# Designing a minibinder against precorrin-3B C(17)-methyltransferase

The target, precorrin-3B C(17)-methyltransferase from Pseudomonadota: MTGAVIIAGLGPGDSAKVTPEVAAALKQATDVVGYIPYVARVTPRPGLTLHPSDNRVELDRATHALEMAAKGARVVVVSSGDPGVFAMASAVFEALEARPDLAQVPVTVLPGITAMLAAAAAAGAPLGHDFCAINLSDNLKPFALVERRLRLAAEADFAMAFYNPRSKSRPHQFARVLEILRESCEPTRIITFARAVSTPEQHLRTVTLAEATEDMADMRTVVLVGNSATRRIGPYVYTPRSA

The 94-residue starting binder: QDYDDDDDDDDDDEEDKFLLLAIKVKQKYPGYFQLSPKKQKSFMKALRSKFRRKMRRKERRRRGGGGSSSSDDDDDLDEEFAQEVFQLLERFLR

Computed backbone of the complex, before any changes:
């Protein structure tokens, strides 16, 4: 009897941001698969098997989920944020494409509140007009592609949300990101650094592009760059709906 | 927290090992969920402290015994440590 794979977004760290449909899927699961910190957010119970693993094994994790489902398991693959935004959903579909023998396994994606939306809400409404999201990591693409996308987004006057802006292995790439933005954007352009959003450690820092430095971001930070119309109003940042 | 891409440099191996321990403890001792949220937080803080002490003892043994492979997959919830954890939980449940 064939089971199913549900790819579920847990949202950022606050349990209040878990959607009701994800909570319901977790209650019905026989198996939960995911990166260790995400599986740690799941409440254990009798009849539920937890499969935590290191972050760097995404394709193996996805294949394992599909194989268990082919044997009848009701598998939930958990992701932080939203599974379709720089996360596990693509890895599951890659695994499914690579394994035609598993093609009959039904796969469902349940959305979650991606970090960008949680960060924007904490700041106000900085994404109130056209925007784009860019993963600044070059682990899966050349950095030249990141540079090109930044220039095009800045020329188009998009607000921007950056995921994975700076890590120990990439400590200086964010300085290059700031240089590129300064080539195309006014020095007063608003940037919000939203760290550890929806956790007790949450901290927001809003500066201008001229003031921004690479040490203001780490892997727990979402960086929100306004467009040319983005402005402060009291403690809030917003982008008008009209151009 | 929203880290789903292939960048592993900001992974905290000690934190991952602690979270794996926490998963095993919650599975083995469901009485944890009878604690109030405040007591759950305090219990996890105490568990982390015990875990750090266990990791330091393990480090000393490796150094004293001539060092073992860094790929050693010791069971962090061995029988001796499990007894310490159970007694800790019983104190919080009282």

The site has two parts. The binder's first helix, helped by F33 from its second, lies on a mostly nonpolar target patch of I36, P37, V39, A40, P44 and P52. Its acidic N-terminal tail reaches a more polar region around target Y38, S137, N164 and K168. All structures and outcomes here come from a predictive model, and real binding may differ.

## The tail and the first helix

Step 1 makes Y3I, D4S, D8L and Q27N in the binder, and the predicted binding call is a loss. The pose shifts: I3 adds target R220, and L8 finds target Y35 and N55. However, binder Q1 and D5 lose hydrogen bonds to target Y38 and S137, respectively, and N27 only grazes target P44. The start remains the working design.

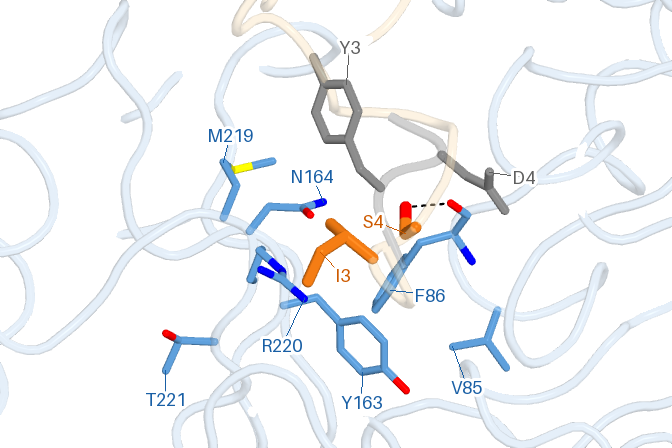
Y3I and D4S near target F86, M219 and R220, with old side chains gray, new ones orange and target residues blue. Dashes in these pictures mark polar contacts in a single prediction; only those that persist from model to model count as bonds in the text.

Swapped in at step 2, D7R and L19F do not alter predicted binding and are not kept. In a shifted pose, R7 meets target Y35, while binder D5 loses its bond to target S137. F19 covers the same target P37 and A40 as leucine, so the ring finds no new partner.

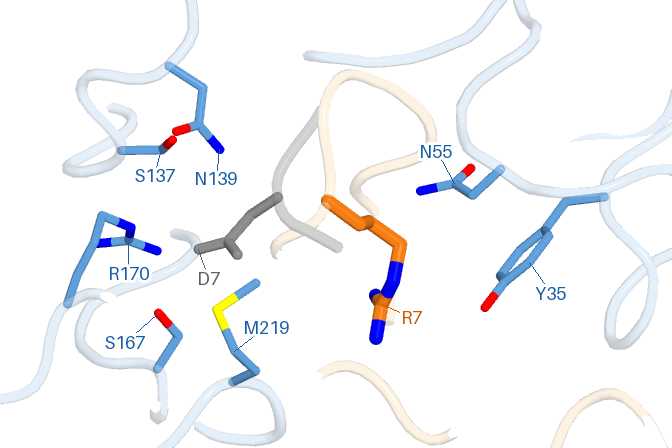
D7R with target Y35, S167 and M219.

In step 3, Q1E, D2T, D5L and L19F leave the modelled hold as it was and are set aside. E1 forms a salt bridge with target R220. Binder position 5 trades hydrogen bonds to target N135, S137 and N164 for packing around Y35, Y38 and M88, possibly an even exchange.

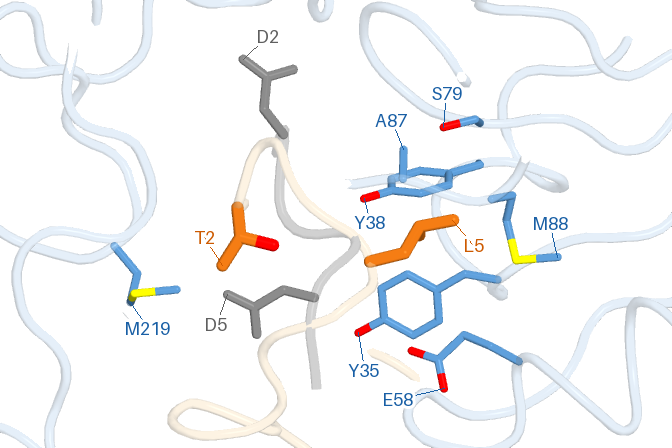
D5L and D2T with target Y35, Y38, M88 and M219.

Step 4 tries Y3W, D5G, L19Q and I23M, which make the predicted interaction far weaker than the working design's. No reliable pose emerges, so the new contacts are unknown. Plausibly, glycine forfeits the side-chain hydrogen bonds of D5, and polar glutamine suits target P37 and A40 less well than leucine.

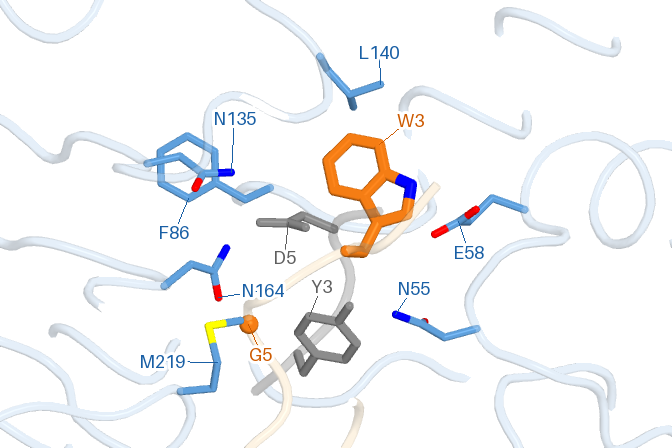
Y3W and D5G laid onto the earlier pose, near target F86, N135 and N164.

For step 5, with Q1D, I23F, F33Y and M55Q, the computed call is a large loss. Again the binder cannot be placed with confidence. Its I23 normally nestles against target V39, A40 and P52, where a rigid ring may be too bulky, but the other changes could share the blame.

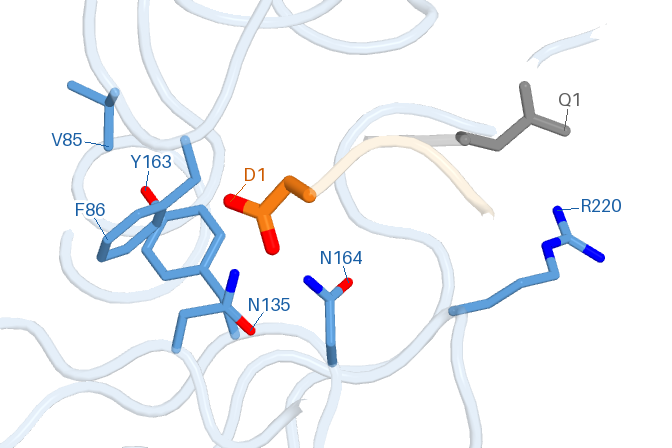
Q1D laid onto the earlier pose, near target F86, N164 and R220.

## Around target Y35, I36 and P37

Step 6 swaps in D10E and D16M, which boost predicted binding. Binder D16 sits against target I36, close to the like charge of target D54. M16 removes that pairing and spreads a flexible, nonpolar chain over target Y35, I36 and P37. Since E10 still only brushes target K168, methionine is the likelier cause, though it is not tested alone. Both changes enter the working design.

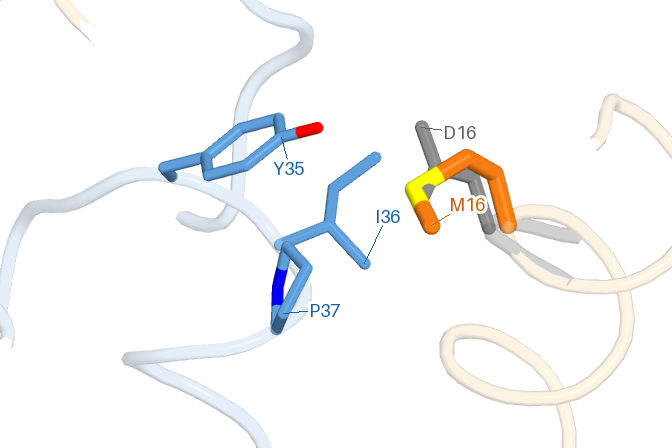
D16M beside target Y35, I36 and P37.

In step 7, Y3I and Q27N leave the predicted hold looser. In the updated working design, Y3 rests on target F86, A87 and N164 and hydrogen-bonds to N135. Isoleucine, lacking both ring and hydroxyl, reaches only target M219. A new bond from N27 to the backbone of target L50 apparently does not compensate.

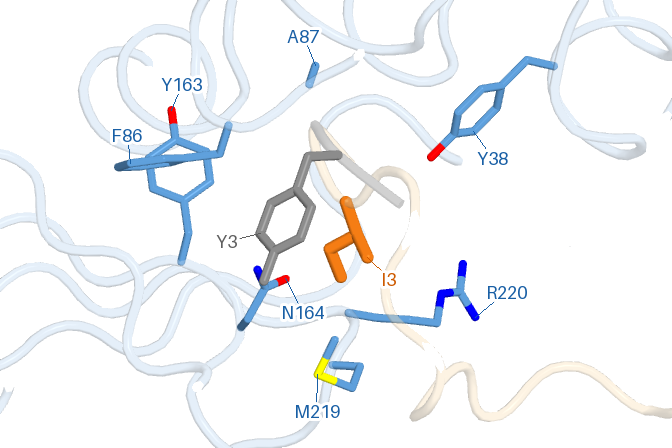
Y3I with target F86, A87, N164 and M219.

Step 8, Q1G with L20H, makes the expected interaction weaker. The backbone bond from binder position 1 moves from target S80 to Y38. H20 keeps leucine's partners, target I36 and P52, so the contacts offer no clear explanation. Histidine may simply be too polar there.

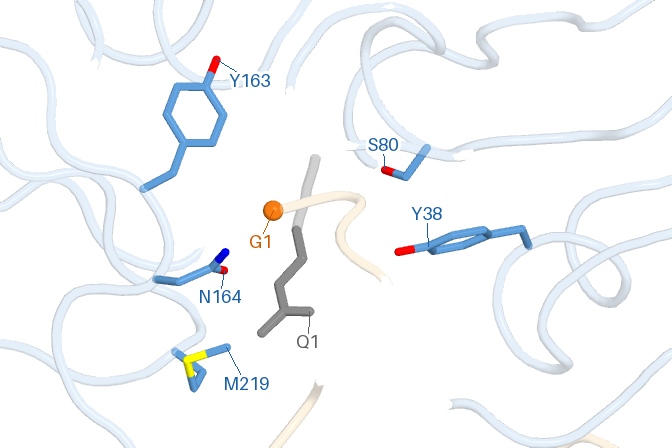
Q1G near target Y38 and S80.

For step 9, Y3F with D8N, the predicted call is no change, and neither is kept. F3 cannot make tyrosine's bond to target N135 and moves to target Y35, while N8 skims target R56. That bond therefore looks dispensable, and its loss alone probably does not explain step 7.

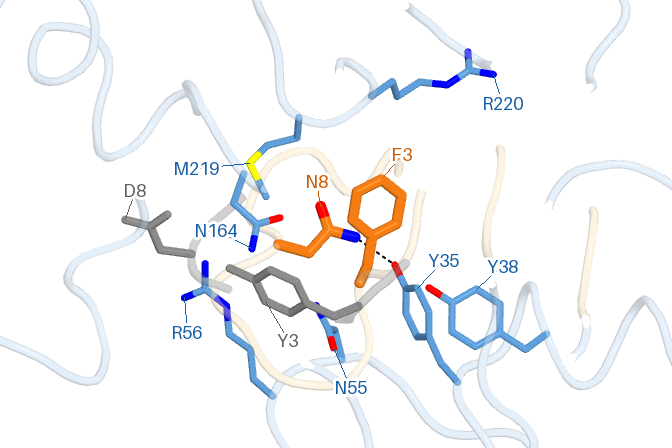
Y3F and D8N with target Y35, R56 and N164.

## The target's L50 strand and the loops around the tail

Swapped in together at step 10, Q1S, L20Y, K26Y and Q27N improve computed binding. Y20 retains target I36 and P52, and Y26 spans target P44 and L50, where lysine reaches only P44. N27 also lies against target L50 and hydrogen-bonds to its backbone, a natural role for an amide beside a strand.

S1 gives up a backbone bond to target S80, and the pose shifts, with binder D5 and D6 now bonding to target N55 and S169, respectively. All four changes carry forward. Q27N also appears in two losing steps, so any benefit from it may depend on its companions.

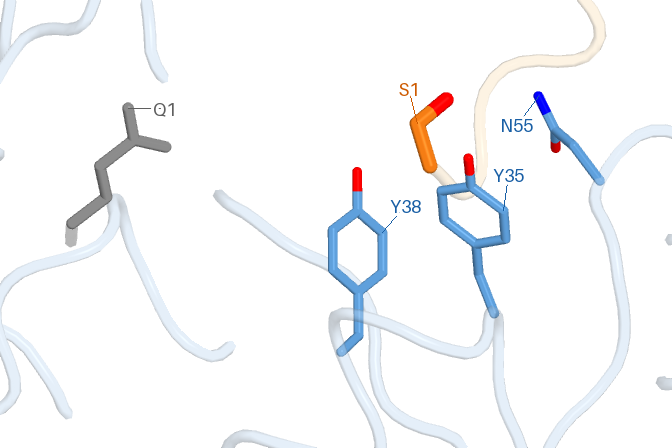
Q1S near target Y35, Y38 and N55, with the old binder laid onto the new pose.

In step 11, D4E, D7I, D8S and M16L leave the expected hold unchanged and are dropped. L16 keeps target P37 but releases Y35, while I7 picks up target Y35 and N55, perhaps making up the difference. E4 stays against target L140.

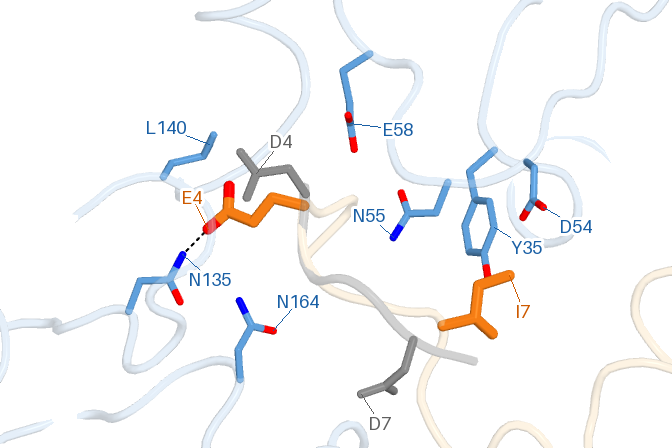
D4E and D7I with target Y35, N55 and L140.

Step 12, D2E with D9Y, makes the modelled interaction neither stronger nor weaker, so the working design stands. Binder D2 hydrogen-bonds to target S79 among Y38, A87 and M88, whereas E2 keeps only A87. Binder position 9 moves from target S167 and K168 to P37. The tail seems to have several comparable arrangements.

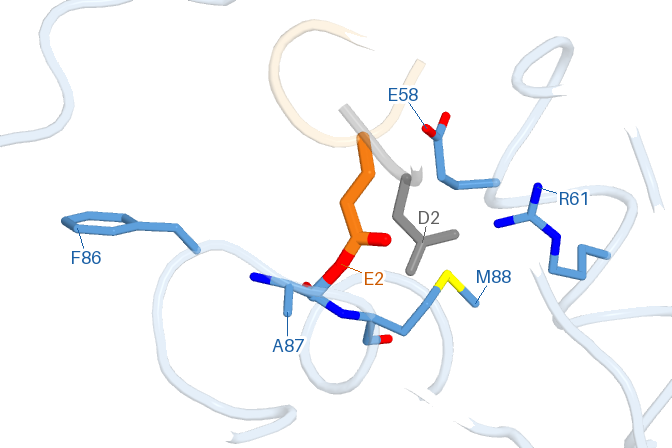
D2E near target A87 and M88, with the old binder laid onto the new pose.

For step 13, combining Y3T, D7T, E10Q and N27L, the computed call is a loss. The pose moves, and T3, T7 and Q10 bond to target N164, R56 and Y35, respectively. Yet binder D5 loses its bonds to target N55, S137 and N139, and leucine's side chain cannot replace the bond from N27 to target L50. Either loss could matter.

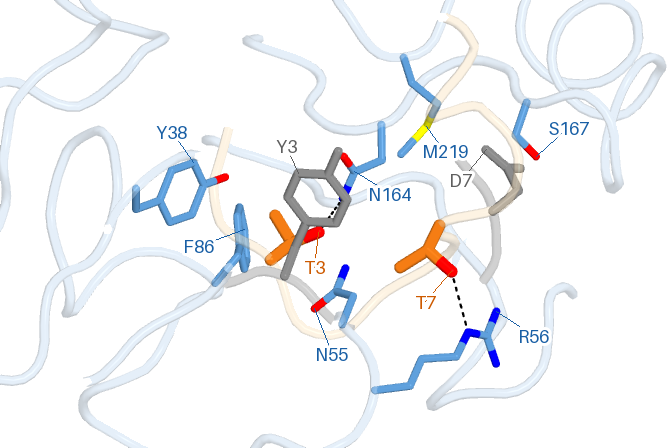
Y3T and D7T with target N55, R56, F86 and N164.

Step 14 swaps in D2R and D9G, which do not alter predicted binding and are not adopted. R2 loses aspartate's bond to target S79, and G9 hardly reaches target K168. Tolerating both a charge reversal and a deleted side chain suggests these tail contacts contribute little.

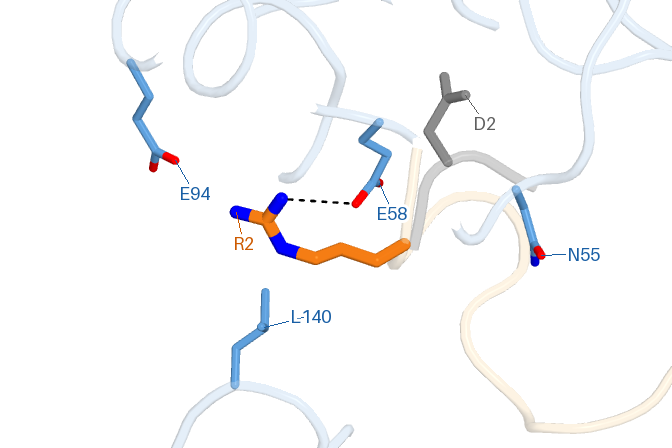
D2R near target N55, E58 and L140, with the old binder laid onto the new pose.

## The helix tyrosines and the ends of the tail

In step 15, S1I, D2A, Y3N and Y20I leave the modelled hold as it was, and none is retained. The pose shifts, with the backbone bond at binder position 3 switching from target N55 to Y38. I20 keeps target I36 but loses P52, so a ring there seems optional.

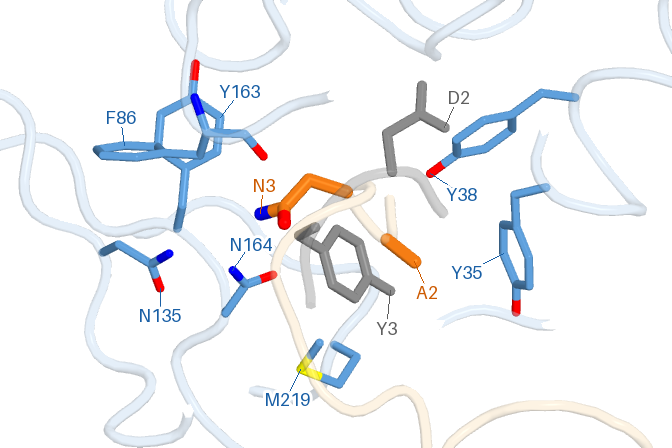
Y3N and D2A with target Y38, F86 and M219.

Step 16, Y26W with N27S, makes the predicted interaction weaker than the working design's. W26 retains target P44 but not L50, and the shorter S27 has no lasting partner. Losing target L50 from both positions is a plausible cause, although binder D5 also loses bonds to target N55 and N139.

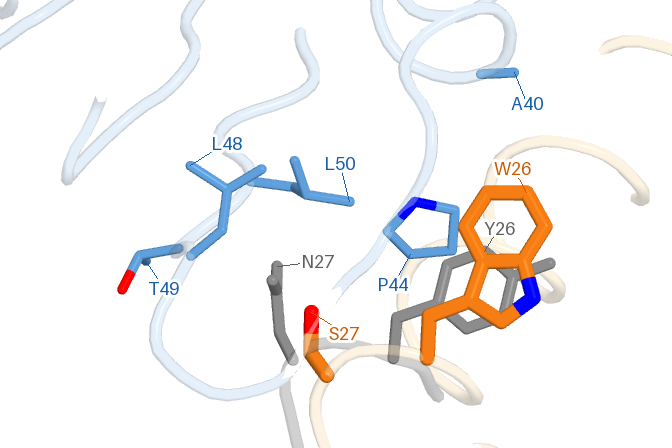
Y26W and N27S beside target P44, T49 and L50.

For step 17, D9N with D11Y, the predicted call is no change, and both are left out. Binder position 11 trades a hydrogen bond to target Y35 for packing on P37. N9 lets go, but binder D8 takes over at target S167 and K168, suggesting neighbouring aspartates can cover for each other.

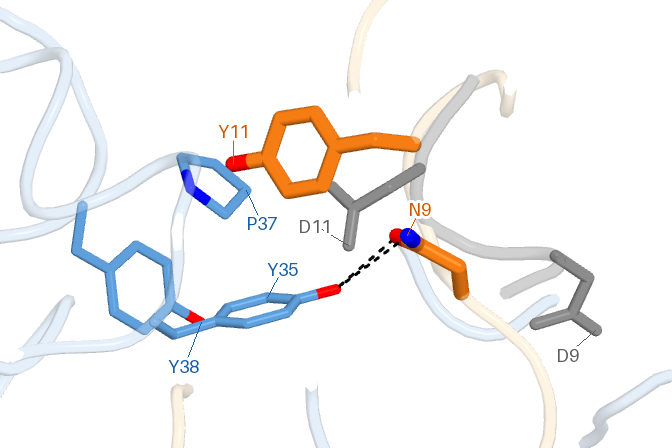
D9N and D11Y near target Y35, P37 and Y38, with the old binder laid onto the new pose.

## What this target wants

The best design carries Q1S, D10E, D16M, L20Y, K26Y and Q27N, and is predicted to bind far better than the start, with a confidently modelled interface.

Its sequence: SDYDDDDDDEDDDEEMKFLYLAIKVYNKYPGYFQLSPKKQKSFMKALRSKFRRKMRRKERRRRGGGGSSSSDDDDDLDEEFAQEVFQLLERFLR

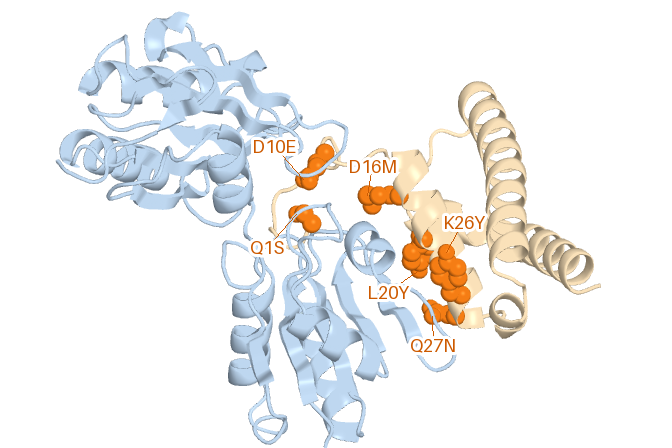
The final complex, with the target pale blue, the binder pale orange and side chains that differ from the start as orange spheres.

The predictions favor a nonpolar helix face. That means methionine or leucine at binder position 16 against target P37, leucine or phenylalanine at 19 over target P37 and A40, and a hydrophobic side chain at 20 on target I36. Binder I23 and F33 are best left in place. At target L50, they favor binder Y26 for packing together with N27 for a backbone hydrogen bond.

The tail is more forgiving. Binder D5 bonds to target S137 and N139 and pairs with R170, but tail contacts often rearrange at no predicted cost.

The predictions argue against an acid at binder position 16, glutamine at 19, histidine at 20, methionine or phenylalanine at 23, and changes that abandon target L50. Isoleucine, threonine and tryptophan at binder position 3 also appear only in losing steps. Every step bundles changes, so these single-position preferences remain inferences.